The target is a WGR domain protein from Planctomycetia.

Target sequence: MENLIRLAFEAHSIELNRHRHYEITVGRDLFDDWTVAIRYGRVGAGGQAQRWAAKQTADVKRLVSERLRRRLTAKKRIGCPYRLVMLDSAPGLDAAAWLPRELMARFF

Starting nanobody, numbered sequentially like the target: QVQLVETGGGLVQPGGSLRLSCTASGFTTSTSSTTWYRQAPGKQRELVAVIFSFGGGENYTDSVRGRFTISRDNTKNMVYLQMNSLKPEDTAVYYCNVYFIRSWGQGTQVTVSS

Co-folded model of the target and the binder:
Amino acid sequence: MENLIRLAFEAHSIELNRHRHYEITVGRDLFDDWTVAIRYGRVGAGGQAQRWAAKQTADVKRLVSERLRRRLTAKKRIGCPYRLVMLDSAPGLDAAAWLPRELMARFF
Amino acid sequence: QVQLVETGGGLVQPGGSLRLSCTASGFTTSTSSTTWYRQAPGKQRELVAVIFSFGGGENYTDSVRGRFTISRDNTKNMVYLQMNSLKPEDTAVYYCNVYFIRSWGQGTQVTVSS
């Protein structure tokens, strides 16, 4: 298992006592498939995890874009927006090609 | 072994400018995304700006957009954060990070005060 891109997001509202995290990790598994791992839940709790694998990078990019768009509805759904708190990528990787630029800007 | 050193901080008046430098050894900055973070006393570290590898562009948090510019000098293997129109709320220790494994340096203190 090799991690290539990691994004972490947090949404906080003191008034609503909401403290959520959402993490996306793109990588490769032992079968040389592209992987997407997502971990999410309340900050400080165990939370939930989901994992997908795909042969094609286009499928990974599509999945990442879909999940990011869903995080943009957080203000309506949970009363506070997600913000990007960590961005990390492997050296030598063209990370911008994996991340939709205009969509990512919405989390800064 | 990869190492990062932040320099260029200081004390400036509101409206002033500073240029921070991120000096990297052990890798080439043009092939790595570089991020700037900052941490004010009593606050969580926050992401400020990113410059992507391979000419993939830049992005900024809303509070600094239009005032800060992140750039890369490939001949010196350095990444810069040019900070203009500085405000008291920009006061923080600034850190850079350039790869997957986080290794926080000591950072560079920026203080904006009249």
């Amino acid at each position: 298992m090799e991690n290539l891109i990691r994004l972490a997001f947090e949404a906080h509202s003191i008034e609503l006592n909401r403290h959520r995290h959402y993490e996306i990790t793109v990588g490769r598994d032992l079968f040389d498939d592209w992987t997407v791992a997502i971990r999410y839940g309340r900050v400080g709790a165990g939370g939930q995890a989901q994992r997908w694998a795909a042969k094609q990078t286009a499928d990974v990019k599509r999945l990442v874009s879909e999940r990011l768009r869903r995080r943009l509805t957080a203000k309506k759904r949970i009363g506070c927006p997600y913000r990007l708190v960590m961005l990390d990528s492997a050296p030598g990787l063209d990370a911008a090609a994996w991340l939709p630029r205009e969509l990512m800007a919405r989390f800064f | 072994q990869v190492q990062l050193v932040e320099t260029g901080g200081g004390l400036v008046q509101p409206g002033g400018s500073l240029r921070l430098s991120c000096t990297a050894s052990g890798f080439t900055t043009s092939t790595s995304s570089t991020t700037w973070y900052r941490q004010a006393p009593g606050k969580q570290r926050e992401l400020v700006a990113v410059i992507f590898s391979f000419g993939g562009g830049e992005n900024y948090t809303d509070s600094v957009r239009g005032r800060f510019t992140i750039s890369r000098d490939n001949t010196k293997n350095m990444v810069y954060l040019q900070m203009n129109s500085l405000k008291p709320e920009d006061t923080a220790v600034y850190y850079c990070n350039v790869y997957f494994i986080r290794s926080w340096g000591q950072g560079t203190q920026v203080t904006v005060s009249s």

Every structure and outcome here comes from computation, and none has been measured in an experiment.

## Mutant 1: S32->Y/I101->N

Binder S32, in CDR1, grazes target P91 and G92, while I101, in CDR3, brushes target D88. Predicted binding is sharply reduced. No reliable pose emerges; tyrosine may crowd the target loop, but either replacement could be responsible.

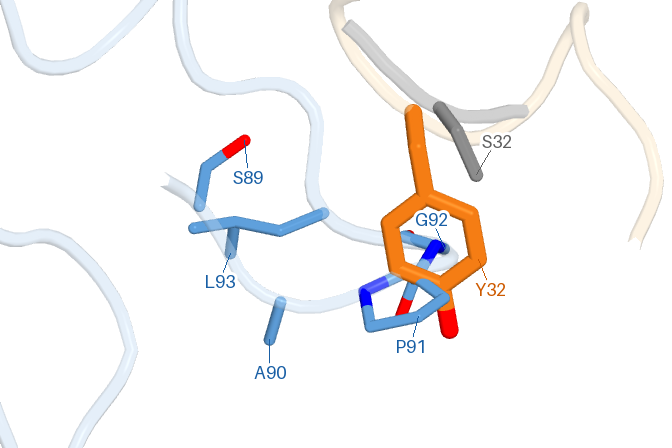
S32->Y overlaid on the parent's pose near target S89 to L93, with the old side chain gray, the new one orange and target residues blue. The close-ups each come from a single predicted structure, whose polar contacts are dashed; the text counts only contacts that most of the models share.

## Mutant 2: V50->M/S53->Y

In CDR2, V50 rests against target F108, and S53 hydrogen-bonds to the backbone of target L93. The pair brings a large predicted loss. The pose is uncertain, and these larger side chains may not fit.

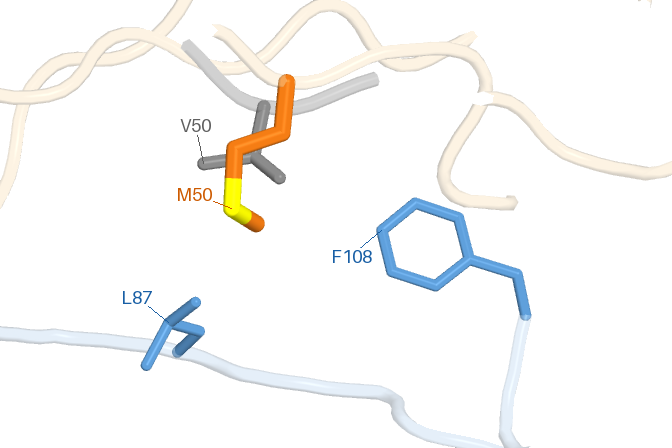
V50->M beside target L87 and F108.

## Mutant 3: F100->L/R102->D

CDR3's F100 lies against target N3, R6, D88 and S89 and forms a backbone hydrogen bond with D88. Binder R102 sits near the like-charged target R6. Predicted binding falls steeply, leaving no dependable pose. Aspartate should relieve the repulsion, so losing the broad aromatic ring is a plausible, unproven cause.

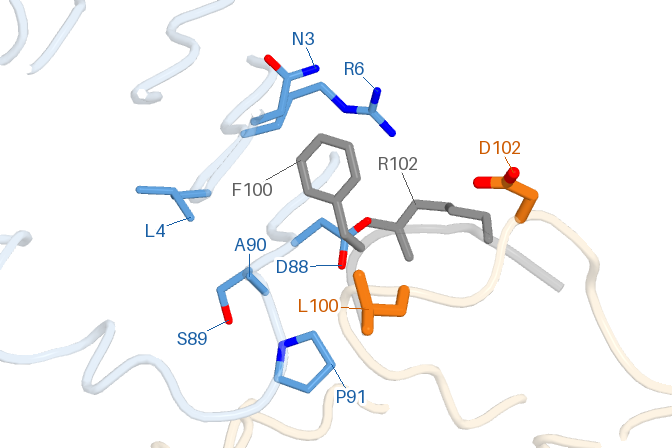
F100->L/R102->D overlaid on the parent's pose near target N3, R6, D88 and S89.

## Mutant 4: S33->Y/V50->W

S33, in CDR1, lightly contacts target S89 and A95, and binder V50 meets target F108. The result is a predicted loss. The binder cannot be placed with confidence, perhaps because the rings need more room than these sites offer.

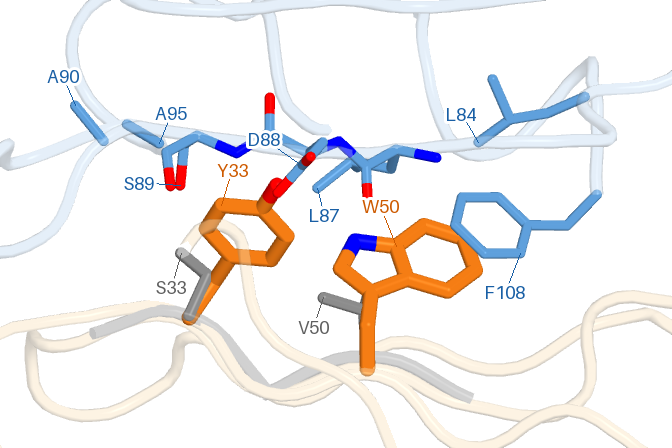
S33->Y/V50->W overlaid on the parent's pose near target L87, S89, A95 and F108.

## Mutant 5: T29->G/F54->K

T29, in CDR1, has no stable target contact; F54, in CDR2, covers target G92, L93 and D94. Predicted binding is improved, and this mutant becomes the parent.

G29 stays clear of the target, and K54 only skims D94 and A96. Binder F52 trades target A96 for M104, while binder S53 and N97 gain hydrogen bonds to the target's A95 backbone and D88, respectively. Lysine may suit acidic D94, or glycine may relax CDR1.

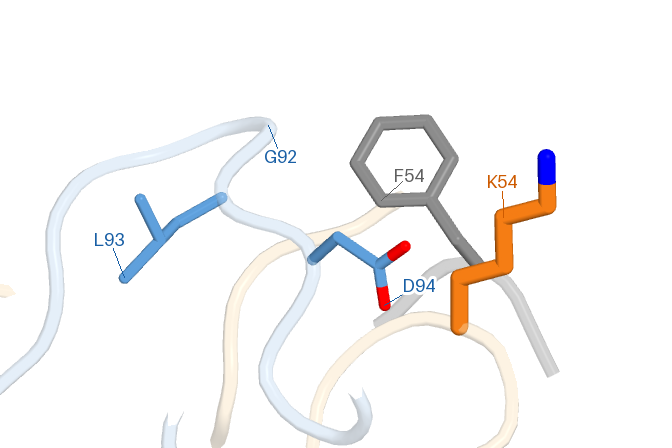
F54->K beside target G92, L93 and D94.

## Mutant 6: F27->Y/G55->V

F27, in CDR1, leans on target P91, and G55, in CDR2, grazes target A96. A large predicted loss follows. Without a trustworthy pose the cause is unclear, though valine may disfavor a backbone turn that glycine allows.

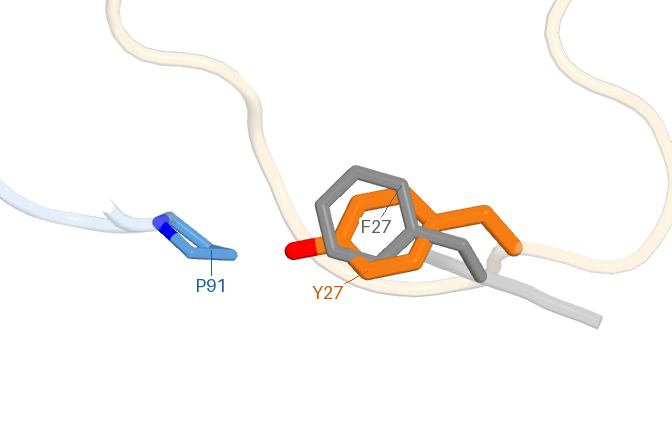
F27->Y beside target P91.

## Mutant 7: Y99->G

CDR3's Y99 presses against target P91. Removing its side chain yields a predicted gain, and G99 is carried forward.

Glycine only brushes target D88 and S89, but binder S32 now nestles against S89 and hydrogen-bonds to it and to the target's L93 backbone. Binder S53 loses its bonds to the L93 and A95 backbones, and binder F52 leaves M104. Removing the ring probably lets the target loop settle against CDR1.

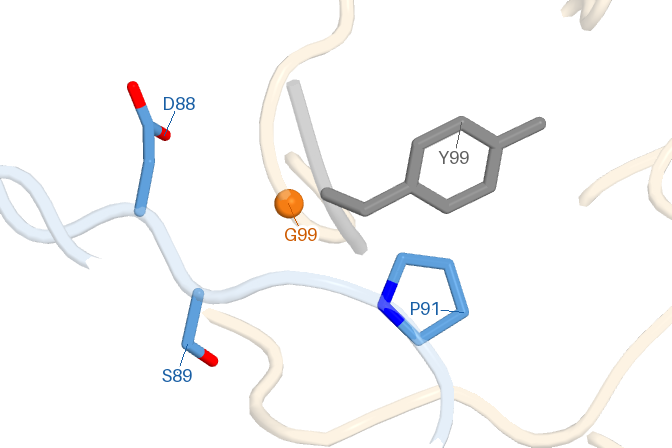
Y99->G near target D88, S89 and P91.

## Mutant 8: G55->K/G56->Q

Both CDR2 glycines lightly touch target A96, and G56 also reaches target R101. Predicted binding is greatly reduced. Neither new residue holds a contact, binder S32 stops packing against target S89, and binder F52 leaves target L87 and L99. Reshaping this turn may disturb the wider interface.

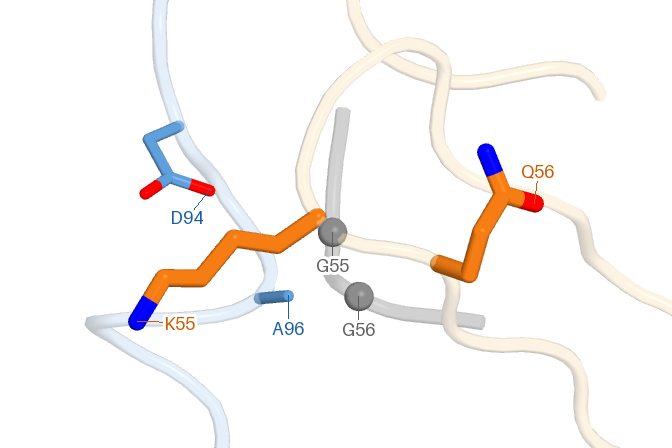
G55->K/G56->Q near target D94 and A96, with the parent overlaid on the new pose.

## Mutant 9: T35->L/F52->R

T35, in CDR1, skims target L87, while CDR2's F52 sits against target L87, A95 and L99. The predicted loss is large, and no convincing pose remains. Placing a charge in this hydrophobic patch is probably costly, although leucine may contribute.

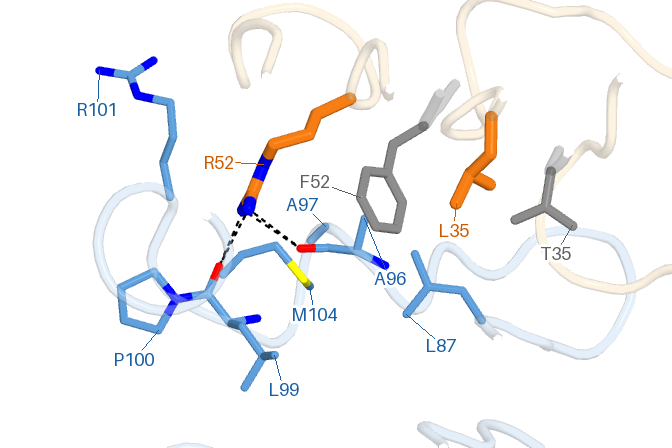
T35->L/F52->R near target L87, A96, L99 and M104.

## Mutant 10: G56->V

Binder G56 makes glancing contact with target A96 and R101. Changing it alone strongly reduces predicted binding. V56 packs against R101 and binder S32 gains a hydrogen bond to the target's A90 backbone, so the contacts do not explain the loss. Together with mutant 8, this suggests the turn needs glycine's conformational freedom.

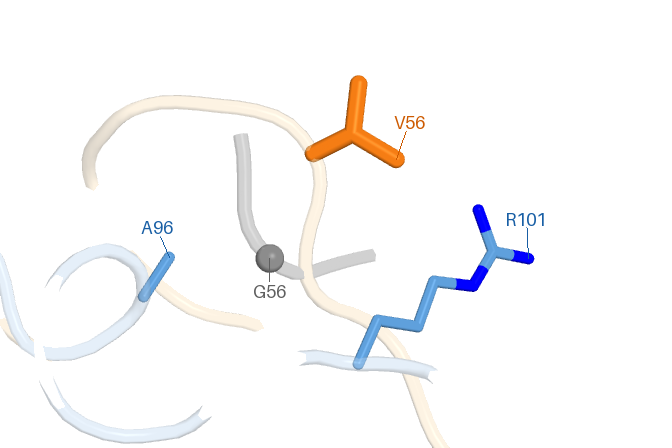
G56->V beside target A96 and R101.

## Mutant 11: F52->W

Binder F52 occupies the patch formed by target L87, A95 and L99. With tryptophan, predicted binding is reduced. W52 keeps those partners and adds M104, but binder S32 loses its packing against target S89 and its hydrogen bonds to S89 and L93. The larger ring may pry CDR1 away.

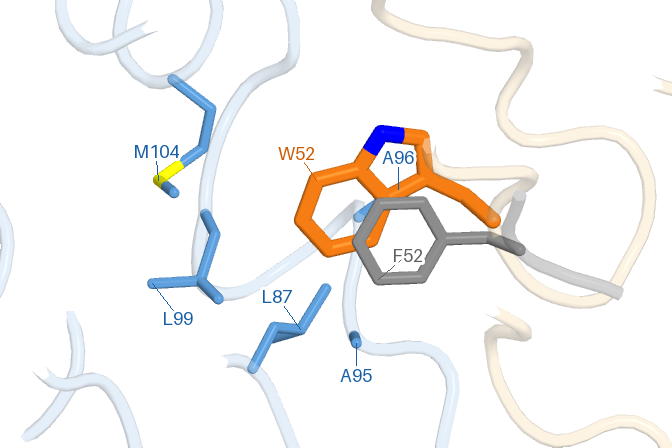
F52->W among target L87, A95, L99 and M104.

## Mutant 12: T31->W/T35->A

Within CDR1, T31 has no persistent target contact in this parent, and T35 grazes target L87. This combination gives a predicted loss. Neither new residue engages the target. Alanine may be too short to reach L87, though tryptophan's effect cannot be separated.

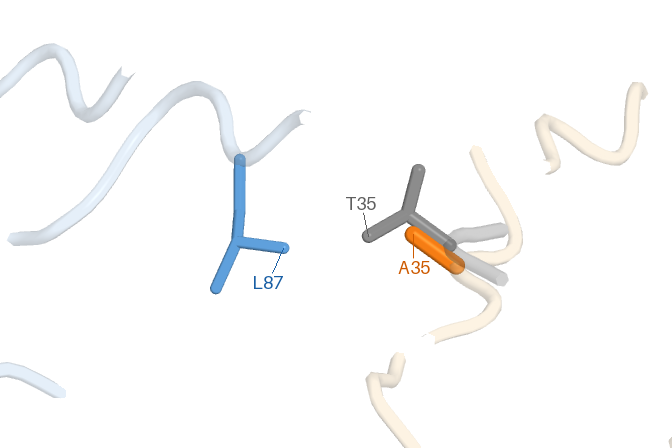
T35->A near target L87.

## Mutant 13: T31->I/G57->S

Binder T31 lacks a steady partner, and G57, in CDR2, just reaches target R101. Predicted binding improves, making this the new parent.

I31 remains off the interface, while S57 packs against R101. Binder F52 regains target A96, and binder N59 loses target A105. The closer contact with R101 may help, but isoleucine could also act indirectly.

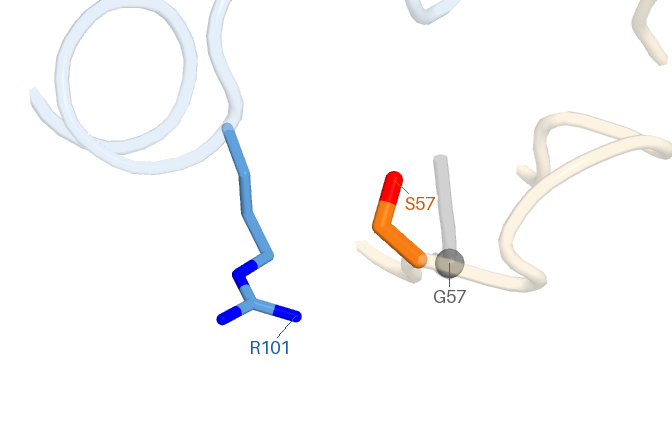
G57->S beside target R101.

## Mutant 14: T28->R/S33->T

In CDR1, T28 brushes target P91, and S33 hydrogen-bonds to target S89 through both backbone and side chain. Predicted binding drops heavily.

R28 finds no stable partner. T33 keeps the side-chain bond and packs against target L87, but loses the backbone bond. Binder S32 gains a bond to the target's A95 backbone, and binder N59 recovers A105. Threonine's extra methyl may misalign the backbone, although R28 could share the blame.

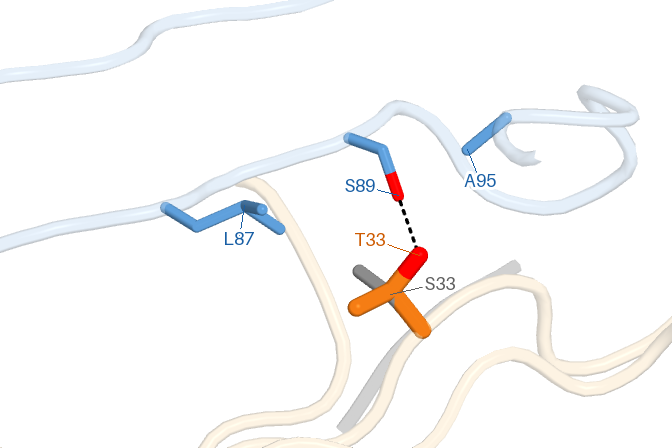
S33->T near target L87, S89 and A95.

## Mutant 15: S30->G

CDR1's S30 forms a backbone-to-backbone hydrogen bond with target G92. Predicted binding is essentially unchanged, and the parent keeps serine. Glycine preserves the bond, which likely explains why the side chain matters little.

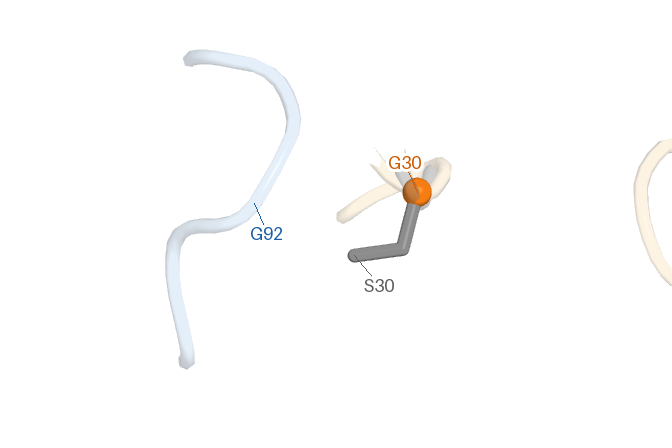
S30->G beside target G92.

## Mutant 16: T35->V/S57->R

Binder T35 lightly touches target L87, and binder S57 rests on target R101. Together the replacements produce a predicted gain, and both are kept.

V35 packs against L87, exchanging threonine's hydroxyl for a methyl that suits leucine. R57 lies along target A96 and R101 and hydrogen-bonds to the target's L99 backbone. These contacts apparently outweigh its like charge near R101 and the lost bond between binder N97 and target D88, though neither replacement is tested alone.

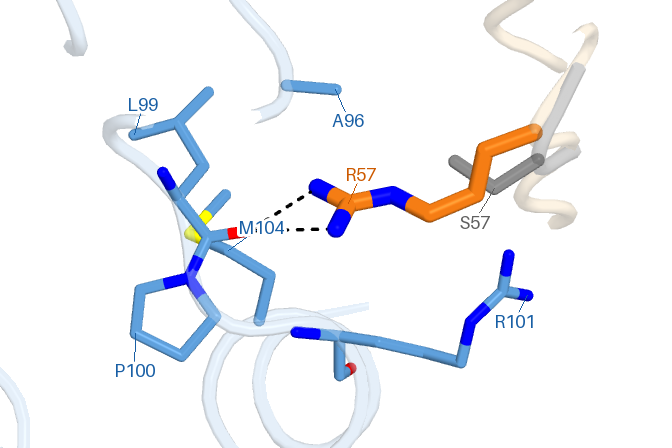
S57->R near target A96, L99 and R101.

## What the predictions favor

Mutant 16 is the best design overall, with a confidently modelled interface and greatly improved predicted binding over the start. It carries T29->G/T31->I/T35->V/F54->K/G57->R/Y99->G.

Final sequence: QVQLVETGGGLVQPGGSLRLSCTASGFTGSISSTVWYRQAPGKQRELVAVIFSKGGRENYTDSVRGRFTISRDNTKNMVYLQMNSLKPEDTAVYYCNVGFIRSWGQGTQVTVSS

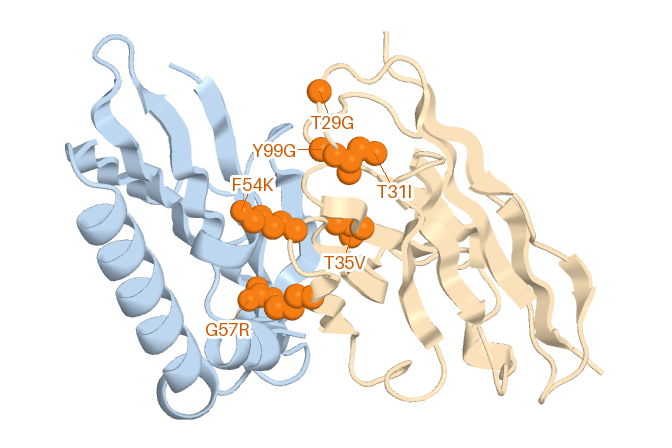
The final complex, with the target pale blue, the binder pale orange and side chains that differ from the start as orange spheres.

The predictions favor moderately sized hydrophobic residues against target L84 to L87, A95, L99 and F108. The binder supplies V35, L47, V50 and F52, with Y37 also hydrogen-bonding to the L87 backbone. Binder F100 spreads its ring across target N3 to R6 and D88 to A90.

Target S89 to L93 appears to want close hydrogen bonding from the backbone at binder position 30 and from serines at 32 and 33, with G99 leaving room and F27 resting on target P91. Long, basic side chains are accommodated at binder 54, beside target D94, and 57, beside target A96, L99 and R101.

The clearest things to avoid are tyrosine at binder 99, tryptophan at 52 and valine in place of G56. Paired replacements also caution against enlarging 32, 33, 50 or 55, putting a charge at 52, or shrinking 100. An added contact is favored only when the neighboring loops appear to keep their fit.